Researcher: The target is a calcium-binding protein from Clostridiaceae, or possibly one domain of it. Its site is largely loops, mixing acidic and hydrophobic side chains.

Target: MQWDIECKQDERIYNVIKDVEDSDYMGVMNEWGAYLNKNMKFPFEAIVAENEVYYPIEYGDILKVIRISMIDDLHGVIVDVQKGKHNCTIELCQLETNGENKQLLDDYNMWFSNM

Starting minibinder, 63 residues with two helices: MRKKTAEERQIFHELRKELRALEYGLWMVKESGSRSASAQELVASNNRQIPIVQAQIYAVAAL

Backbone model:
């Protein structure tokens, strides 16, 4: 799969997706799921950065991201999260983090916003 | 795959928001257990709209 390379972030993104056939969106999502599962450190803290979220999650919440739950070509990477005693799921694309996983999450979110 | 314009990314974002809202509507009816005429109409309408919105998402992805 092609990706225009203008910066180091683009190089990292291209290395994830390069071997997947064009228009194989589920295949690209599987590559992202495998790559993030291998390289992300779980659990980690993330912030809900998108307004369109549902109970018990609210915009601006700080969540504990536990693991990758499932992969879907329309929703992307879906994660299991904890908000206090609540266990729920959210799309990874709705989250930002400032910790160890920042670059990985930023790279995924850059690609997914352009899918 | 080319990078999308800001306008195309916004359209893609709005379509995914619409899909989430439709899915949440179905989940709410399921959790409530309501079998009212209005609940049945919501389920039928959302079930018709979901594949339409999904197709629109794939069309934007293919740009």
């Amino acid at each position: 799969m092609q990706w225009d390379i203008e910066c180091k972030q683009d190089e990292r993104i291209y290395n994830v997706i390069k071997d997947v056939e064009d228009s194989d969106y589920m295949g690209v999502m599987n590559e992202w799921g495998a790559y993030l599962n291998k390289n992300m450190k779980f659990p980690f803290e993330a912030i809900v950065a998108e307004n369109e979220v549902y109970y018990p999650i609210e915009y601006g919440d700080i969540l504990k991201v536990i693991r990758i739950s499932m992969i879907d070509d329309l929703h992307g990477v879906i994660v299991d999260v904890q908000k206090g005693k609540h266990n729920c799921t959210i799309e990874l694309c709705q989250l930002e983090t400032n910790g160890e996983n920042k670059q990985l999450l930023d790279d995924y979110n850059m690609w997914f916003s352009n899918m | 795959m080319r990078k999308k314009t800001a306008e195309e990314r916004q359209i893609f974002h709005e379509l995914r928001k619409e899909l989430r809202a439709l899915e949440y509507g179905l989940w709410m009816v399921k959790e409530s257990g309501s079998r009212s005429a209005s609940a049945q109409e919501l389920v039928a309408s959302n079930n018709r709209q979901i594949p339409i919105v999904q197709a629109q998402i794939y069309a934007v992805a293919a740009l």

Modeller: Every structure here, and every gain, loss or tie, is computed rather than measured. Each round edits the best design so far, the parent, and is compared with it.

Researcher: In the binder's second helix, Tyr58 touches target Tyr25 and Leu74 and hydrogen-bonds to Asp73. What does Y58R do?

Modeller: It comes out behind in the prediction. Arg58 forms a salt bridge with target Asp73 and keeps Leu74, but loses Tyr25. In this parent, the charge pair may not repay the lost ring contact.

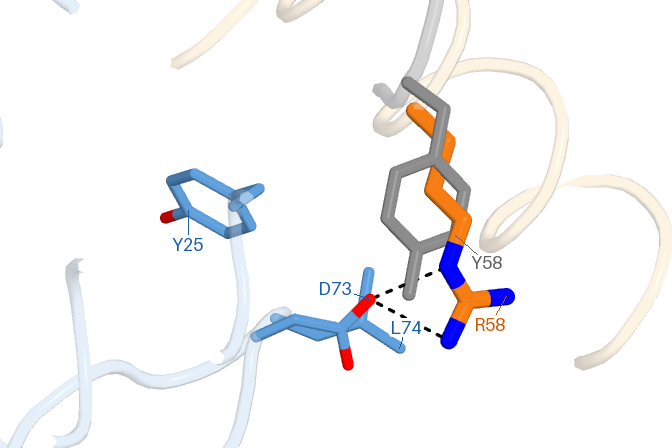
Y58R, with the old side chain gray, the new one orange, and target Tyr25, Asp73 and Leu74 blue. These views use one predicted model apiece and draw its polar contacts as dashes; the discussion ignores those that don't recur across predictions.

Researcher: And M1W/Y58I/A62W? Besides Tyr58, this changes binder Met1, against target Met1, Trp3 and Met115, and Ala62, which grazes target Tyr25.

Modeller: The modelled interface deteriorates. Both tryptophans reach target Trp111 and Met115, but Ile58 keeps only Leu74. Losing the bond to target Asp73 may contribute, though no edit is isolated.

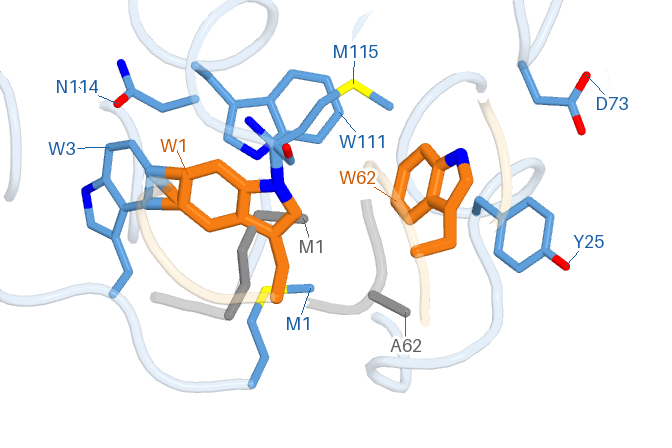
M1W/A62W with target Met1, Trp3, Tyr25, Trp111 and Met115.

Researcher: F12W/R20Y/Y24D changes the first helix. Phe12 touches target Met115, Arg20 pairs with target Glu50 and Glu91, and Tyr24 meets target Tyr54.

Modeller: This is expected to be a much weaker binder. It cannot be placed reliably, so its contacts are unknown. Removing a positive charge and adding a negative one near target acids is a plausible cause.

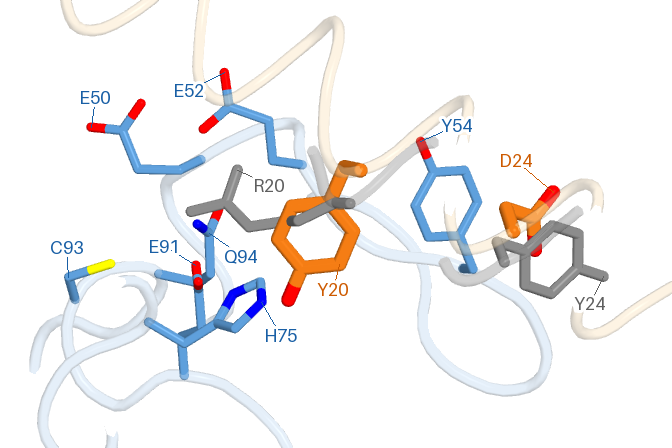
R20Y/Y24D with target Glu50, Tyr54 and Glu91.

Researcher: What about R16W/I57Y? Arg16 rests against target Phe112, and Ile57 against target Leu74.

Modeller: It falls far behind in the prediction, with no dependable binding arrangement. Large rings on both helices may crowd the interface.

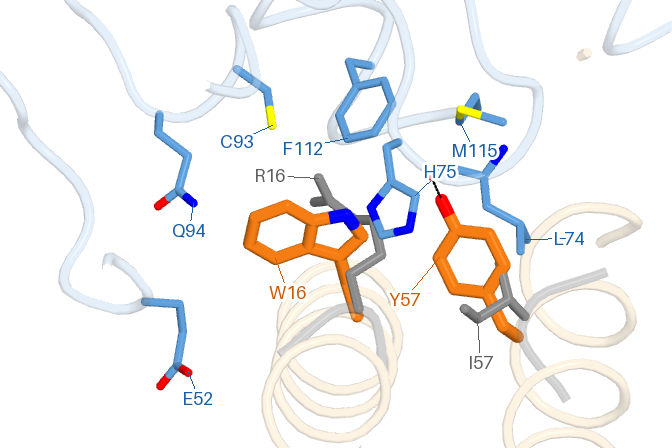
R16W/I57Y with target Leu74, His75 and Phe112.

Researcher: And I57V alone, at that same contact with target Leu74?

Modeller: A weaker binder is expected. Val57 still touches Leu74, while binder His13 loses target Glu50 and binder Arg16 gains Glu91. Valine, one carbon smaller, probably covers the leucine less fully.

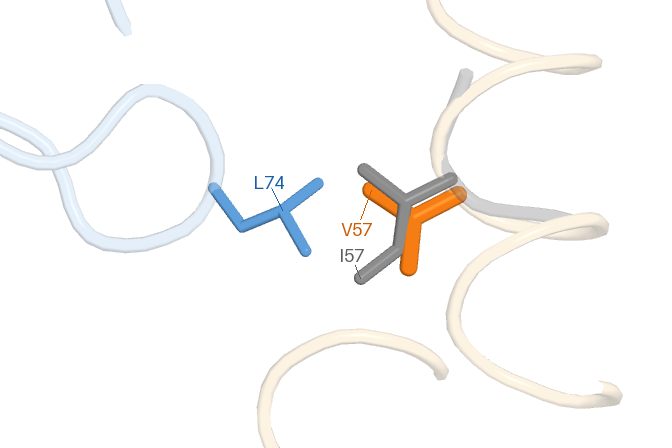
I57V with target Leu74.

Researcher: In A21P/Y58Q, Ala21 only skims target Glu52 and Tyr54, while Tyr58 holds target Tyr25, Asp73 and Leu74. What happens?

Modeller: The modelled interface deteriorates sharply, leaving the binder's position uncertain. Proline lacks the backbone hydrogen that helices use for bonding and may distort the first helix, while glutamine removes an aromatic surface.

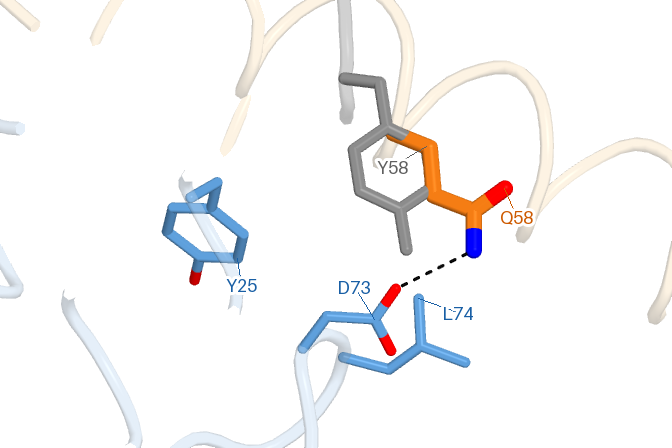
Y58Q with target Tyr25, Asp73 and Leu74.

Researcher: How does H13E/A61P fare? His13 touches target Glu50. Ala61, near the second helix's end, touches target Tyr25 and bonds to it through its own backbone.

Modeller: It comes out behind in the prediction. Glu13 merely brushes target Ser113, and Pro61 has no lasting contact. Repulsion from target Glu50 or a disturbed helix end could be responsible.

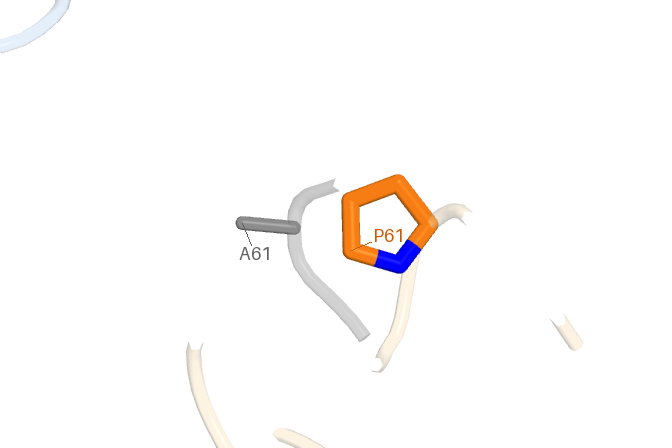
A61P, with the old binder laid onto the new pose and no target residue close enough to draw.

Researcher: R20G/A61S replaces the arginine bridging target Glu50 and Glu91, and the alanine against target Tyr25.

Modeller: That is expected to be a weaker binder. Both of Arg20's salt bridges go, and Gly20 and Ser61 only graze target Tyr54 and Met115, respectively. The lost contacts probably matter, and glycine may also loosen the helix.

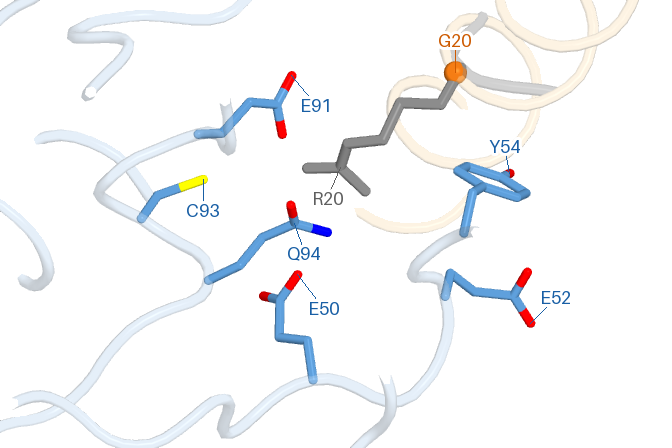
R20G with target Glu50, Tyr54, Glu91 and Gln94.

Researcher: What of K4M/F12Y/A61N? Lys4, in the binder's opening loop, hydrogen-bonds to the backbone of target Asn114 and Met115. Phe12 touches target Met115, and Ala61 target Tyr25.

Modeller: The prediction puts it far behind and offers no trustworthy placement. Methionine cannot make lysine's side-chain hydrogen bonds, but any of these edits could contribute.

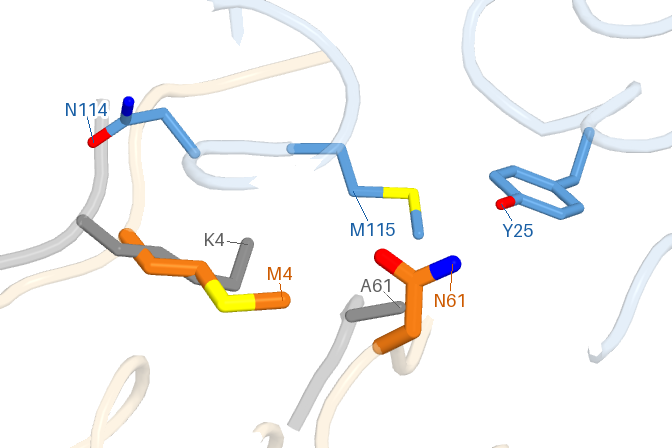
K4M/A61N with target Tyr25, Asn114 and Met115.

Researcher: And R16Q, changing only the arginine against target Phe112?

Modeller: The modelled interface deteriorates. Gln16 bonds to the backbone of target Leu74 but leaves Phe112. A long, positive side chain may suit this acidic neighbourhood better.

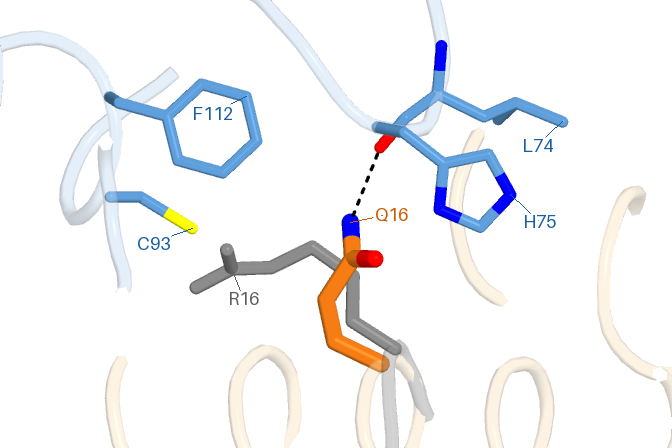
R16Q with target Leu74 and Phe112.

Researcher: R16K/L19I changes that same Phe112 partner, plus Leu19, which lies against target Leu74 and His75.

Modeller: A much weaker binder is expected. Lys16 bonds to target Leu74's backbone and pairs with Glu91 but leaves Phe112, while Ile19 scarcely reaches target His75. Isoleucine branches closer to the backbone and may fit poorly, though its effect is not isolated.

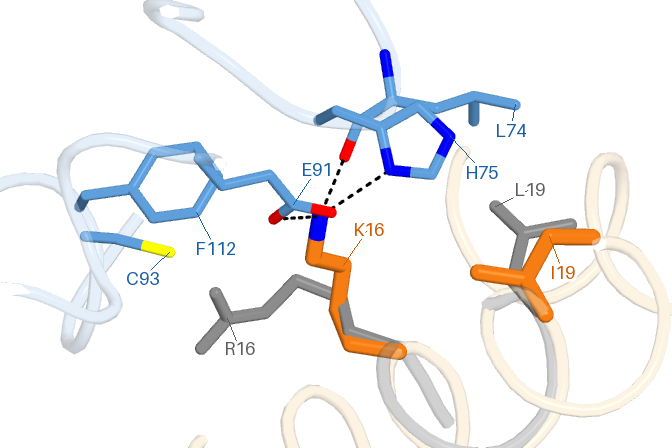
R16K/L19I with target Leu74, His75, Glu91 and Phe112.

Researcher: What does A61R do to the alanine beside target Tyr25?

Modeller: The modelled interface improves, and this becomes the parent. Arg61 still touches Tyr25, reaches target Met115, and engages target Asp73 through both a salt bridge and a bond to its backbone. Arginine seems to suit this spot because its long stem lies against hydrophobic groups while its charged tip meets the acid.

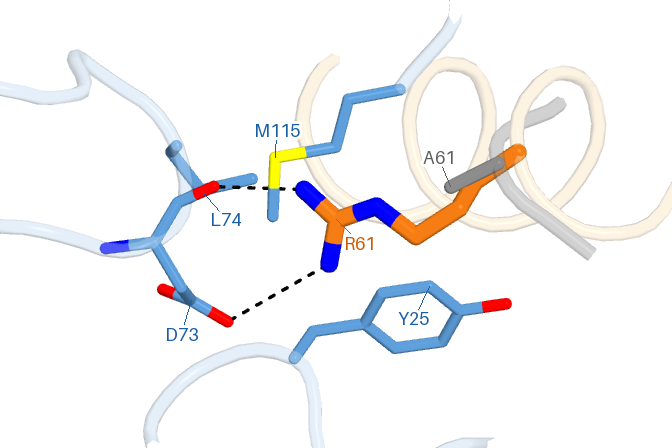
A61R with target Tyr25, Asp73, Leu74 and Met115.

Researcher: And E31I? Glu31, in the first helix, has no persistent target contact.

Modeller: The prediction is essentially level, so the parent stays. Ile31 also has no lasting contact, which probably explains the tie.

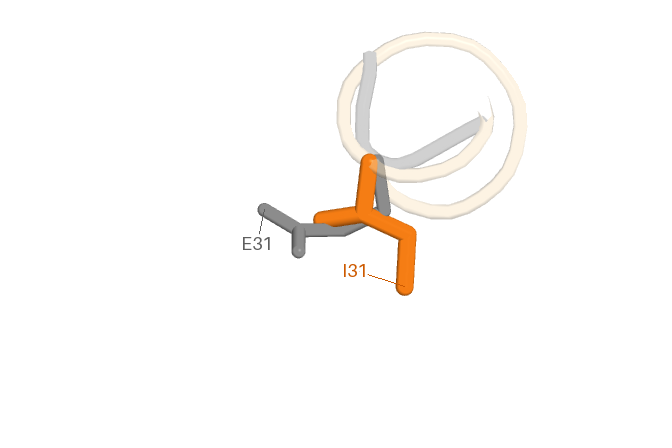
E31I, with no target residue close enough to draw.

Researcher: In Q10E/R16K/Y58R, Gln10 has no steady partner, Arg16 touches target Phe112, and Tyr58 now touches just target Leu74. How does it compare?

Modeller: It comes out behind in the prediction. Lys16 keeps Phe112, bonds to target Leu74's backbone and pairs with Glu91, while Arg58 pairs with target Asp73. Some contacts elsewhere go, but the contacts give no clear explanation. Glu10's negative charge might be unwelcome near an acidic target.

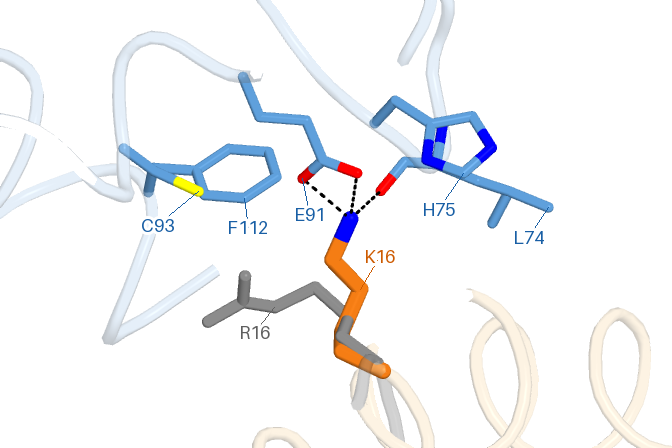
R16K with target Leu74, Glu91 and Phe112.

Researcher: What about K17N/Y24T? Lys17 touches target Glu52, and Tyr24 target Tyr54.

Modeller: The modelled interface is about as good as before, and the parent is kept. Asn17 and Thr24 retain those partners, suggesting that neither the charge nor the ring is essential.

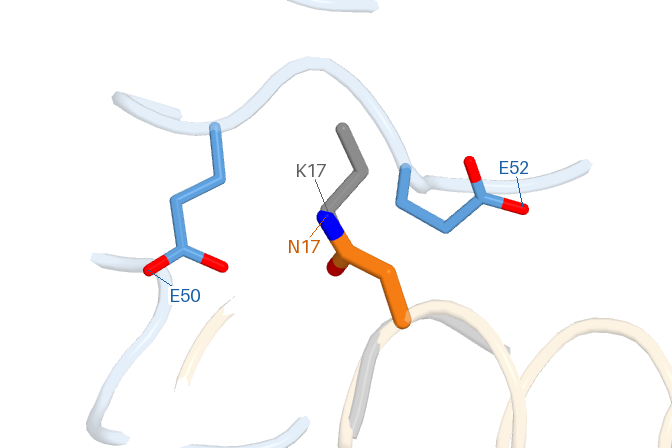
K17N with target Glu50 and Glu52.

Researcher: And F12L/Y58R? In this parent, Phe12 touches target Phe112, Ser113 and Met115, and Tyr58 touches target Leu74.

Modeller: This is expected to be a stronger binder, and both edits carry forward. Leu12 lies against target Asn114 and Met115, and Arg58 keeps Leu74 while pairing with target Asp73. Binder Arg16 and Arg61 gain bonds to target Met115's backbone, although binder Arg20 loses its bridge to Glu50. The smaller leucine may let the target's tail settle closer. Y58R alone loses ground in the starting design, so its value may depend on its neighbours, or Leu12 may outweigh its cost.

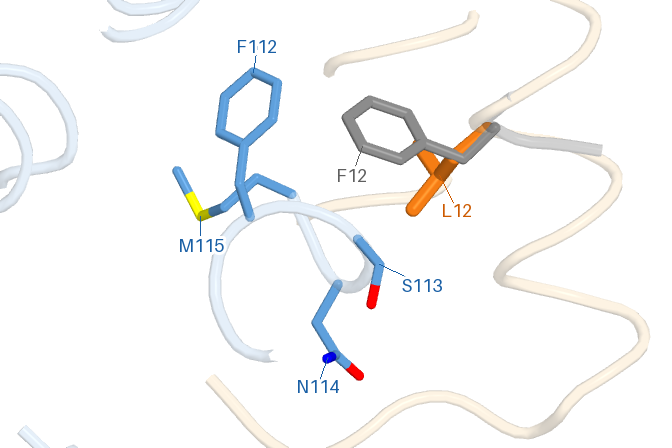
F12L with target Phe112, Ser113, Asn114 and Met115.

Researcher: How does R16K/K17A/Q49R fare? Arg16 touches target Phe112 and bonds to the backbone of Leu74 and Met115. Lys17 meets target Glu52, and Gln49, in the second helix, has no steady partner.

Modeller: It comes out ahead in the prediction and becomes the parent. Lys16 touches Phe112 and bonds to its backbone, Ala17 keeps Glu52, and Arg49 finds no lasting contact. Binder Leu19 regains target Leu74, and binder Arg20 regains Glu50. The first helix may sit better, but no single edit earns the credit, especially as R16K also appears in losing combinations.

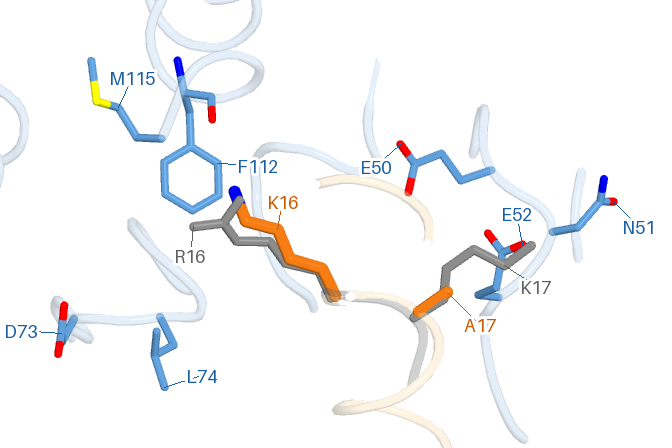
R16K/K17A with target Glu50, Glu52, Leu74, Phe112 and Met115.

Researcher: What about K3F/R61I? Lys3 touches target Trp3 and Asp4 and pairs with Glu6 and Asp10. Arg61 engages target Tyr25, Asp73 and Met115.

Modeller: The modelled interface deteriorates greatly. Phe3 touches target Trp3, Asn114 and Met115, and Ile61 keeps only target Tyr25. Both positions lose their salt bridges and hydrogen bonds, which hydrophobic contact apparently cannot replace.

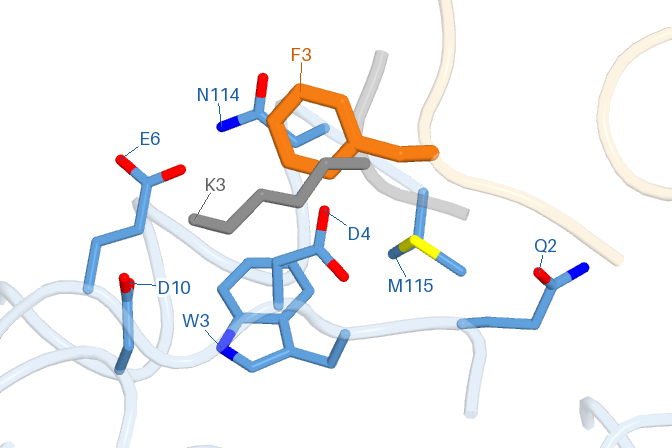
K3F with target Trp3, Asp4, Glu6, Asp10, Asn114 and Met115.

Researcher: Which design is best overall?

Modeller: The one carrying F12L/R16K/K17A/Q49R/Y58R/A61R. It is expected to be a much stronger binder than the start, and its interface is predicted with confidence.

Final design: MRKKTAEERQILHELKAELRALEYGLWMVKESGSRSASAQELVASNNRRIPIVQAQIRAVRAL

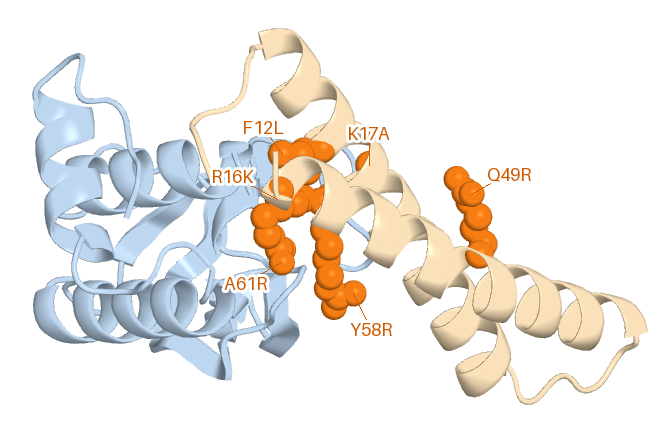
The final complex, with the target pale blue, the binder pale orange and side chains that differ from the start as orange spheres.

Researcher: What does this target want from a binder?

Modeller: The predictions favor long, positive side chains facing its acids: binder Lys3 at target Glu6 and Asp10, Arg20 at target Glu50 and Glu91, and Arg58 and Arg61 at target Asp73. Arg61 has the clearest support, since it helps as a lone edit.

They also favor close hydrophobic contact, with binder Leu19 and Ile57 around target Leu74, and Leu12 against target Met115. Lysine or arginine fits position 16 beside target Phe112, depending on its neighbours, and binder Lys4 hydrogen-bonds to the target's tail. Binder positions 17, 24 and 31 appear tolerant.

The predictions discourage shortening Ile57 or putting glutamine at 16. On the less direct evidence of combined edits, they also discourage helix prolines, added acids, bulkier rings at 12, 16 or 57, and trading salt bridges for hydrophobic contact.